# Designing a nanobody against a bacterial glycosyltransferase 2-like domain

A surface of charged side chains and exposed backbone is difficult to bind, because polar groups that give up water need well-placed partners in return. The site considered here, on a bacterial glycosyltransferase 2-like domain-containing protein, poses this problem. Acidic residues on its helices lie near arginines, a loop and a strand with accessible backbone, while hydrophobic side chains are scattered among them.

Target sequence: MNSIQSQRPLVTFALFAYNQEHFIRDAIRGALSQTYEPLEIILSDDCSSDRTFEIMQEMADAYEGPHQVRLNRSPENLGILGHLIDVGREARGSILVVAAGDDISKPERVAALIPMFQRSRRLGGG

Starting nanobody (VHH) sequence: DVQLVESGGGLVQPGGSLRLSCAASESDFRYNKMAWYRQGPGEQRELVAVITSTGRTKYADSVKGRFTISRDNAKNMVYLLMSNLRPEDTAVYYCNRPNGGPWGQGTQVTVSS

A model of the two together, with the target as the first chain:
């Protein structure tokens, strides 16, 4: 018996941050509030020197919702492209949605994107 | 990708103790909260204990006071010290992130006289 969740692709929501301690809490709140399931959330720090990673850790530790939450930290600042490549290798979802550490994502962001992605694939006829 | 290897299970008498170990291969293990689960014969997998990256713990009611979860972040290890074991603790024990996957093979704990 298939459920709606078992018929839907796993999405990875990756939040990338560097030295954004003043914005990161709101960005993480947006990521954790996503309604789409099944969802993997990667909170990825590009070797911040401020409280960015500490806040990621605090909020991930407190989270008790249904999403898979993973923390990742680069041992050195890789820049956005290098950081994205690393996270892309580790992402388990067939679809990757990205956000910056100062983006505030509405709860329905991922849920709204997936139908558009599926329609675009049908229309894109390769 | 995380590989998780559970060990330390075995056959033990009621009232006995065991210490389970979970070895993780990923370097970011120490930043993530970890959990022990168990699945008894014919049962669904259930959460047993959780430990945060900073060492705060939570336990299922059925094991409070008898089980202790701990971690060694330098060695990428999570442990479950089980004391005063009962026949109903018989299960395959798994470690993982909360809501995580994929699962390892687990380690069998059998409590019988």

All structures and effects on binding described here come from computation, not from experiment. Residues are numbered sequentially along each chain, without an antibody numbering scheme.

In the starting model, all three complementarity-determining regions (CDRs) reach the target. Binder Y31 and N32 in CDR1 lie against the strand around target L71, and binder T52 and S53 in CDR2 meet target D61. In CDR3, binder N99 engages the loop from target G65 to H67. Each variant is made from the running best, initially this design, and compared with it.

## 1. Substitutions at positions 28, 30, 56 and 99

The variant carrying D28R, R30I, R56K and N99E scores far below the starting design. Of the original residues, only N99 is closely engaged, hydrogen-bonding to the backbone of target G65 and H67 and resting against P66 and Q68. Its replacement is a plausible cause, but the variant cannot be placed reliably on the target, and no substitution can be singled out.

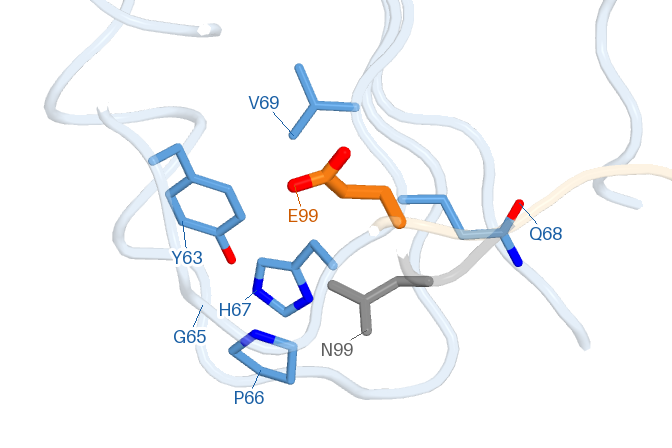
Binder N99E near target G65, P66, H67 and Q68, with the variant laid onto the earlier pose, the old side chain in gray, the new one in orange and target residues in blue. Throughout, dashed lines are the polar contacts of just the one model drawn; some don't hold up in repeat predictions, and the text doesn't count them.

## 2. Substitutions at positions 28, 54, 99 and 100

Together, D28R, T54S, N99D and G100S are predicted to impair binding severely. In the running best, binder D28 only grazes target L71 and N72, and binder T54 and G100 are similarly marginal at target D61 and Q68. No dependable pose emerges. Aspartate lacks the hydrogen-bond donor of the N99 amide, which may matter, although D28R is also common to both variants so far.

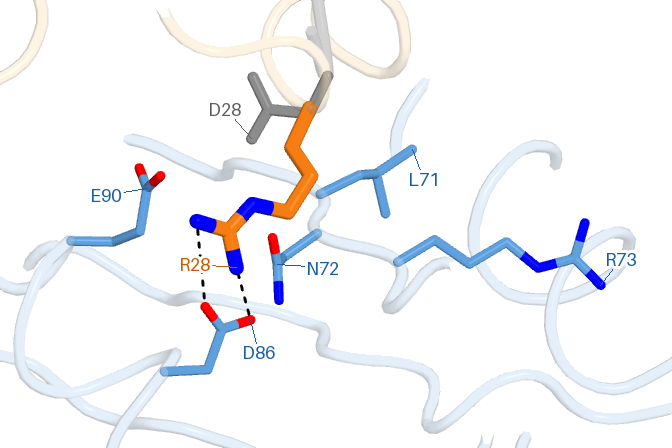
Binder D28R, shown with target L71, N72, R73, D86 and E90.

## 3. Substitutions at positions 54 and 99

Pairing T54N with N99Q gives a predicted loss. Binder position 54, in CDR2, remains at the fringe of target D61. Q99, however, merely brushes target Y63 through Q68 and forms none of the former backbone hydrogen bonds. Glutamine retains the amide but adds a methylene, which probably spoils its alignment with the loop.

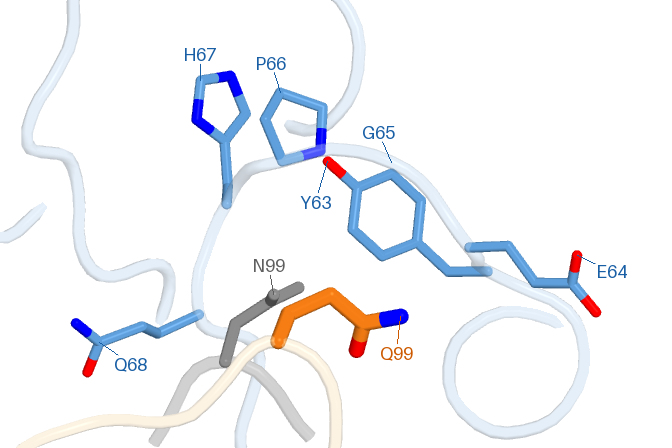
Binder N99Q beside the target segment from Y63 to Q68.

## 4. Substitutions at positions 27 and 99

With S27G and N99Q, the nanobody is less likely to bind, by the model. Neither serine nor glycine at CDR1 position 27 makes a persistent contact. Binder Q99 rests on target P66 without the original hydrogen bonds, and binder N32 no longer packs against target L71. The recurrence of N99Q makes it the likelier cause.

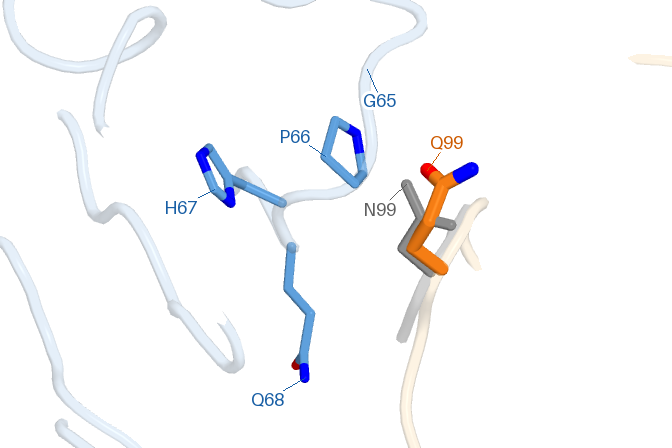
Binder N99Q with target G65, P66, H67 and Q68.

## 5. Substitutions at positions 28, 99, 100 and 101

A large predicted loss follows from D28R, N99D, G100S and G101S. The altered CDR3 segment normally supplies both the N99 contacts and a hydrogen bond from the G101 backbone to target R92. Replacing consecutive glycines could restrict the shapes open to this loop, but the variant's placement is too uncertain to separate that effect from the changes in charge.

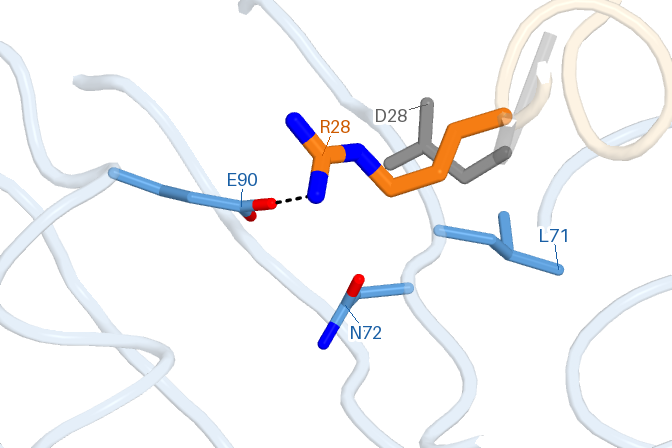
Binder D28R with target L71, N72 and E90.

## 6. A substitution at position 32

N32D alone is predicted to be neutral, and it is not carried forward. This CDR1 residue keeps its hydrogen bond to the backbone of target L71 but loses its packing against target R70 and L71. Both side chains can accept a hydrogen bond at similar reach, which may explain the tolerance.

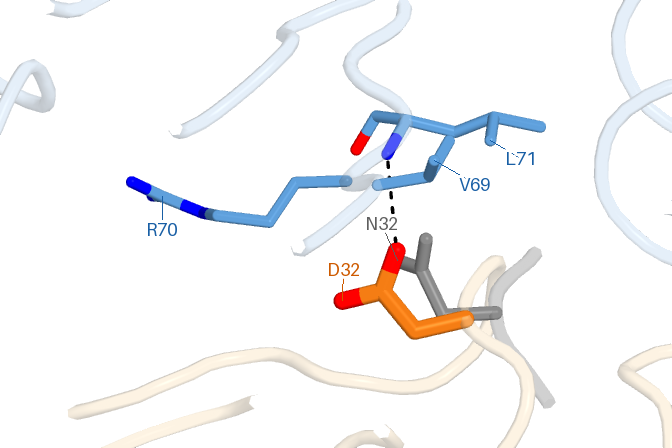
Binder N32D beside target V69, R70 and L71.

## 7. Substitutions at positions 30, 31, 97 and 99

The combination of R30S, Y31E, R97I and N99T is predicted to be strongly deleterious. It removes the N99 amide and the Y31 ring, which lies against target F53, L71 and R73. It also removes the charge of binder R97 from the vicinity of target R70 and R92, but any relief of repulsion appears to be outweighed. The model settles on no convincing complex.

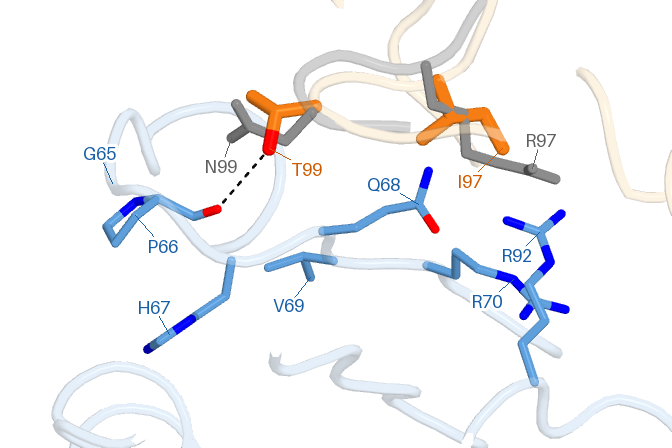
Binder N99T and R97I with target G65 through R70 and R92.

## 8. A substitution at position 28

D28V scores about level with the starting design, which remains the running best. The faint contact of binder D28 with target L71 and N72 disappears, as does the packing of binder N32 on target L71. The carboxylate at this peripheral CDR1 position therefore seems dispensable.

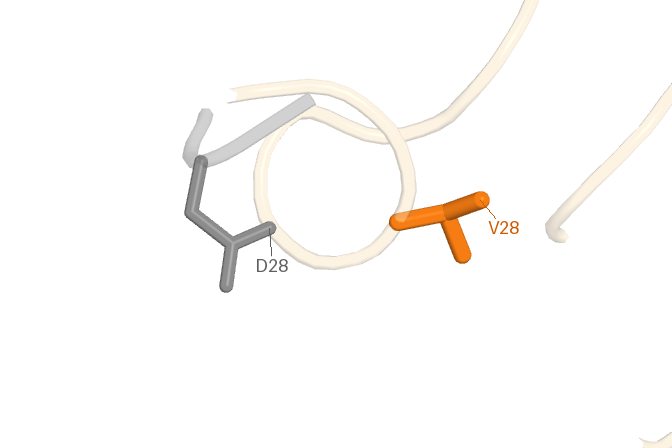
Binder D28V, with the old binder laid onto the new pose and no target residue close enough to draw.

## 9. A substitution at position 99

On its own, N99Q is predicted to impair binding. Glutamine hydrogen-bonds to the backbone of target G65 and packs against G65 and P66, but loses the bond to H67 and the packing on Q68. This isolates the substitution shared by variants 3 and 4, and suggests that bridging the target loop depends on the shorter reach of asparagine.

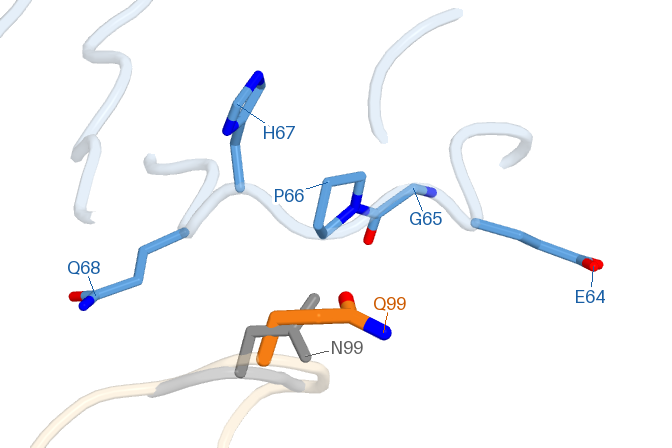
Binder N99Q against target E64 through Q68.

## 10. Substitutions at positions 28, 29, 97 and 101

The variant with D28G, F29Y, R97N and G101M scores above the starting design and becomes the running best, with all four substitutions retained. In CDR3, R97 had placed a positive charge near target R70 and R92, whereas the neutral N97 hydrogen-bonds to target Q68. Binder M101 preserves the backbone bond to target R92, and binder N99 gains a bond to the backbone of target P66.

In CDR1, G28 skims target L71, Y29 has no stable contact, and N32 loses its packing on that same leucine. Exchanging repulsion for a hydrogen bond at position 97 is the most natural explanation, although no variant tests it alone.

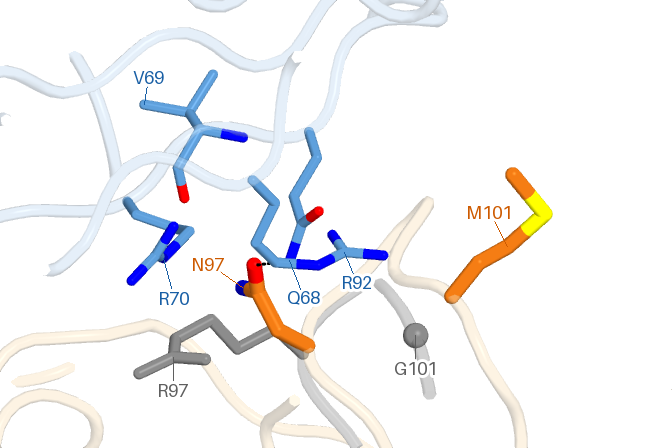
Binder R97N and G101M with target Q68, V69, R70 and R92.

## 11. A substitution at position 30

R30T is predicted to improve binding and is carried forward. Where arginine had no lasting contact, binder T30 forms a backbone-to-backbone hydrogen bond with target L71, and the pose shifts. Binder Y29 now packs against target I42 and R70, and framework residue V2 reaches target R92. In exchange, binder Y31 leaves target F53 and R73, and binder N32 gives up its bond to the target L71 backbone.

Threonine favors extended backbone conformations and may help CDR1 pair with the target strand. The predicted gain arises from one substitution, but its structural consequences spread well beyond that residue.

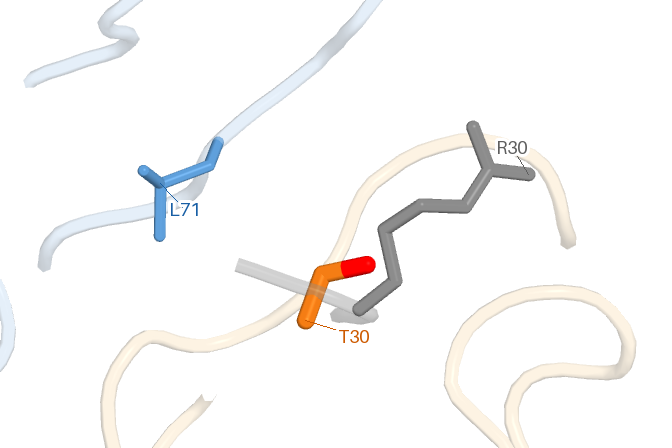
Binder R30T beside target L71, with the old binder laid onto the new pose.

## 12. Substitutions at positions 53 and 56

S53H and R56K, both in CDR2, bring a predicted gain and enter the running best. Binder S53 had bonded to target D61 through both side chain and backbone. H53 keeps the backbone bond, hydrogen-bonds to target Q57, and packs against target Q57 and L71. Binder K56 makes only glancing contact with target D61.

A polar ring seems well suited to a spot bordered by an amide and a leucine, though the substitutions are not tested separately. Changes in CDR1 may also contribute. Binder S27, Y29 and T30 gain hydrogen bonds to target E90, N72 and the L71 backbone, respectively, and binder E26 no longer sits near the like charge of target E90.

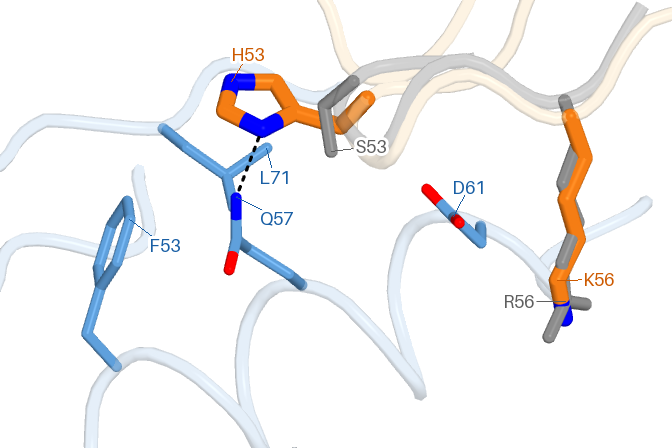
Binder S53H and R56K with target F53, Q57, D61 and L71.

## 13. Substitutions at positions 27, 29, 32 and 54

S27W, Y29L, N32Y and T54N make the nanobody much less likely to bind, by the model. All four positions are engaged in the running best. Binder S27 bonds to target E90, Y29 to target N72 and D86, N32 to the backbone of target A60 and V69, and T54 to target D61. Bulky rings at 27 and 32 may crowd these contacts, and leucine lacks the tyrosine hydroxyl, but no reliable pose is available to confirm either explanation.

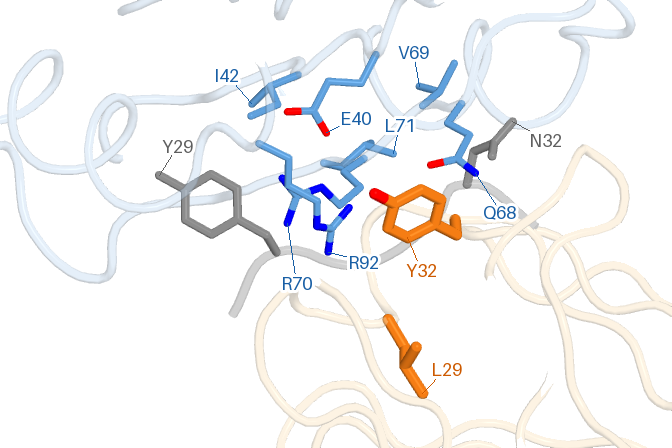
Binder Y29L and N32Y laid onto the earlier pose, near target I42, V69, R70 and L71.

## 14. Substitutions at positions 27, 30, 31 and 100

Combining S27P, T30V, Y31E and G100Q produces a large predicted loss. The first two remove hydroxyls that bond to target E90 and the L71 backbone. Y31E removes a tyrosine that now lies against target R70 and bonds to R92, while G100Q alters a residue whose backbone bonds to target Q68. Glutamate might seem a good partner for those arginines, but it does not rescue this combination, whose binding geometry remains unresolved.

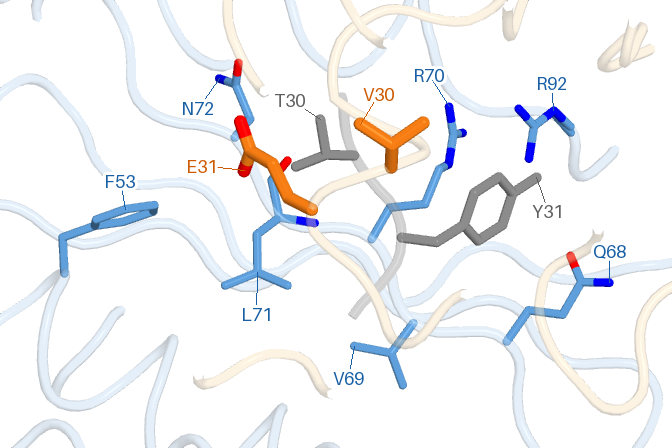
Binder Y31E and T30V laid onto the earlier pose, near target R70, L71, N72 and R92.

## 15. A substitution at position 30

T30D scores below the running best. The backbone-to-backbone bond with target L71 survives, but the side-chain bond to that residue's backbone is lost. The threonine hydroxyl can donate a hydrogen bond whereas a charged aspartate cannot, which plausibly accounts for the difference.

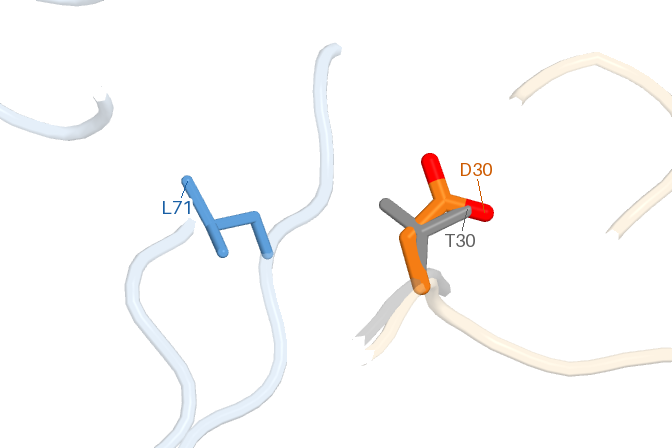
Binder T30D beside target L71.

## 16. Substitutions at positions 32 and 52

N32W with T52A is predicted to be highly deleterious. Binder N32 fits against target A60 and V69, where tryptophan is probably too large. Alanine, meanwhile, cannot reproduce the hydrogen bond from binder T52 to target D61. Either change could be responsible, and the model offers no trustworthy arrangement of the pair of proteins.

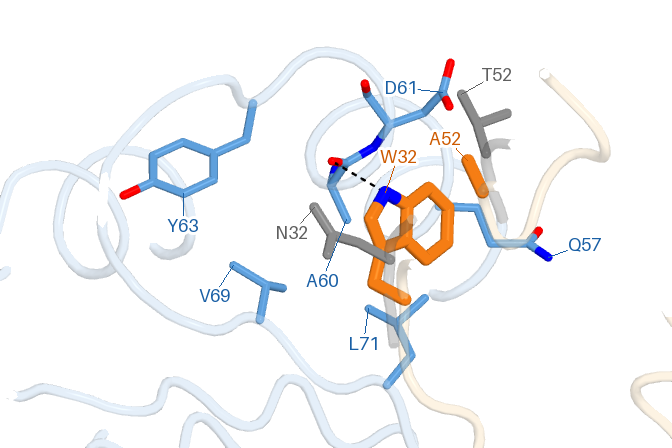
Binder N32W and T52A with target Q57, A60, D61, Y63, V69 and L71.

## 17. Substitutions at positions 29, 30, 53 and 100

The variant bearing Y29F, T30R, H53S and G100S scores far below the running best. Three of these restore starting residues, and the pose shifts. Binder F29 and R30 have no sustained contact, S53 bonds to target D61 but loses Q57 and L71, and S100 lacks the backbone bond to target Q68.

Binder Y31 moves from target R70 and R92 back to target F53 and L71, and binder N32 loses its bond to target A60. A new salt bridge between binder E26 and target R70 evidently does not compensate. The result suggests that the replaced residues collectively help to hold CDR1 along the strand.

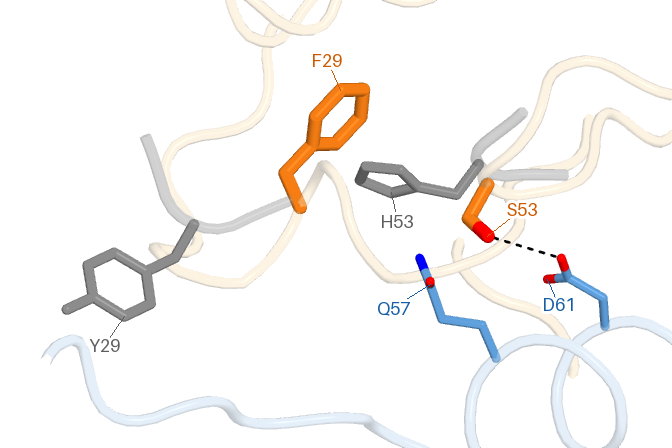
Binder Y29F and H53S with target Q57 and D61, the old binder laid onto the new pose.

## 18. Substitutions at positions 29 and 99

Y29F and N99R together are predicted to impair binding greatly. Phenylalanine lacks the hydroxyl with which binder Y29 can bond to target N72 and D86. Arginine replaces the compact N99 amide at the target loop with a long, charged side chain. Both are plausible liabilities, but without a credible pose or separate tests their contributions cannot be distinguished.

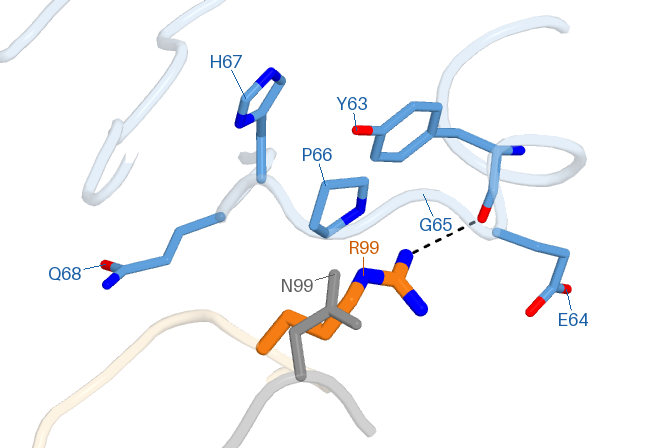
Binder N99R beside target Y63 through Q68.

## 19. A substitution at position 30

For T30I alone, the predicted loss is large. Isoleucine retains the backbone pairing with target L71 but has no hydroxyl for the side-chain bond, and binder V2 and Y31 both lose their contacts with target R92. Since isoleucine and threonine are both β-branched, branching alone appears insufficient. Added bulk may explain why the loss exceeds that of T30D, although the contacts do not establish this.

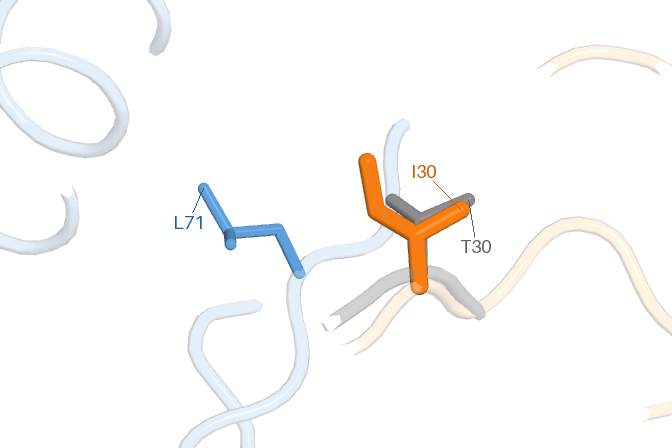
Binder T30I next to target L71.

## The resulting design and the preferences of the site

The best design overall is variant 12, which scores far above the starting nanobody and has a confidently predicted interface. It carries D28G, F29Y, R30T, S53H, R56K, R97N and G101M.

Final sequence: DVQLVESGGGLVQPGGSLRLSCAASESGYTYNKMAWYRQGPGEQRELVAVITHTGKTKYADSVKGRFTISRDNAKNMVYLLMSNLRPEDTAVYYCNNPNGMPWGQGTQVTVSS

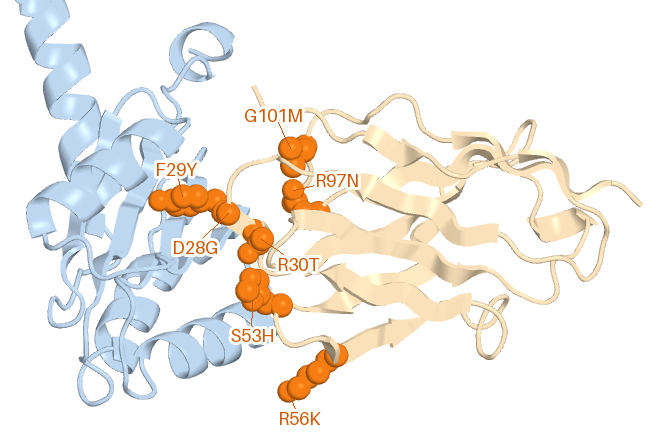
The whole final complex, with the target in pale blue, the binder in pale orange and side chains that differ from the start as orange spheres.

The predictions favor a binder that satisfies the target's exposed backbone with short polar side chains. Single substitutions give the firmest support to threonine at binder position 30, facing target L71, and asparagine at 99, bridging target G65 and H67. Binder N32 and G100 extend this hydrogen bonding to target A60, V69 and Q68.

Around these positions, the favored design uses rings that both pack and hydrogen-bond, although the evidence comes from combined substitutions. Binder Y29 lies among target I42, R70, V87 and E90 while bonding to N72 and D86. Binder Y31 meets target R70 and R92, and binder H53 spans target Q57 and L71. Small hydroxyl-bearing residues serve the acidic groups, with binder T52 and T54 at target D61 and binder S27 at target E90, while binder K33 forms a salt bridge with target E64.

The predictions disfavor a longer or charged residue at binder position 99 and loss of the hydroxyl at 30. More tentatively, they argue against large aromatics at 32, glutamate at 31, replacement of tyrosine at 29, and a positive charge at 97 beside the target's arginines.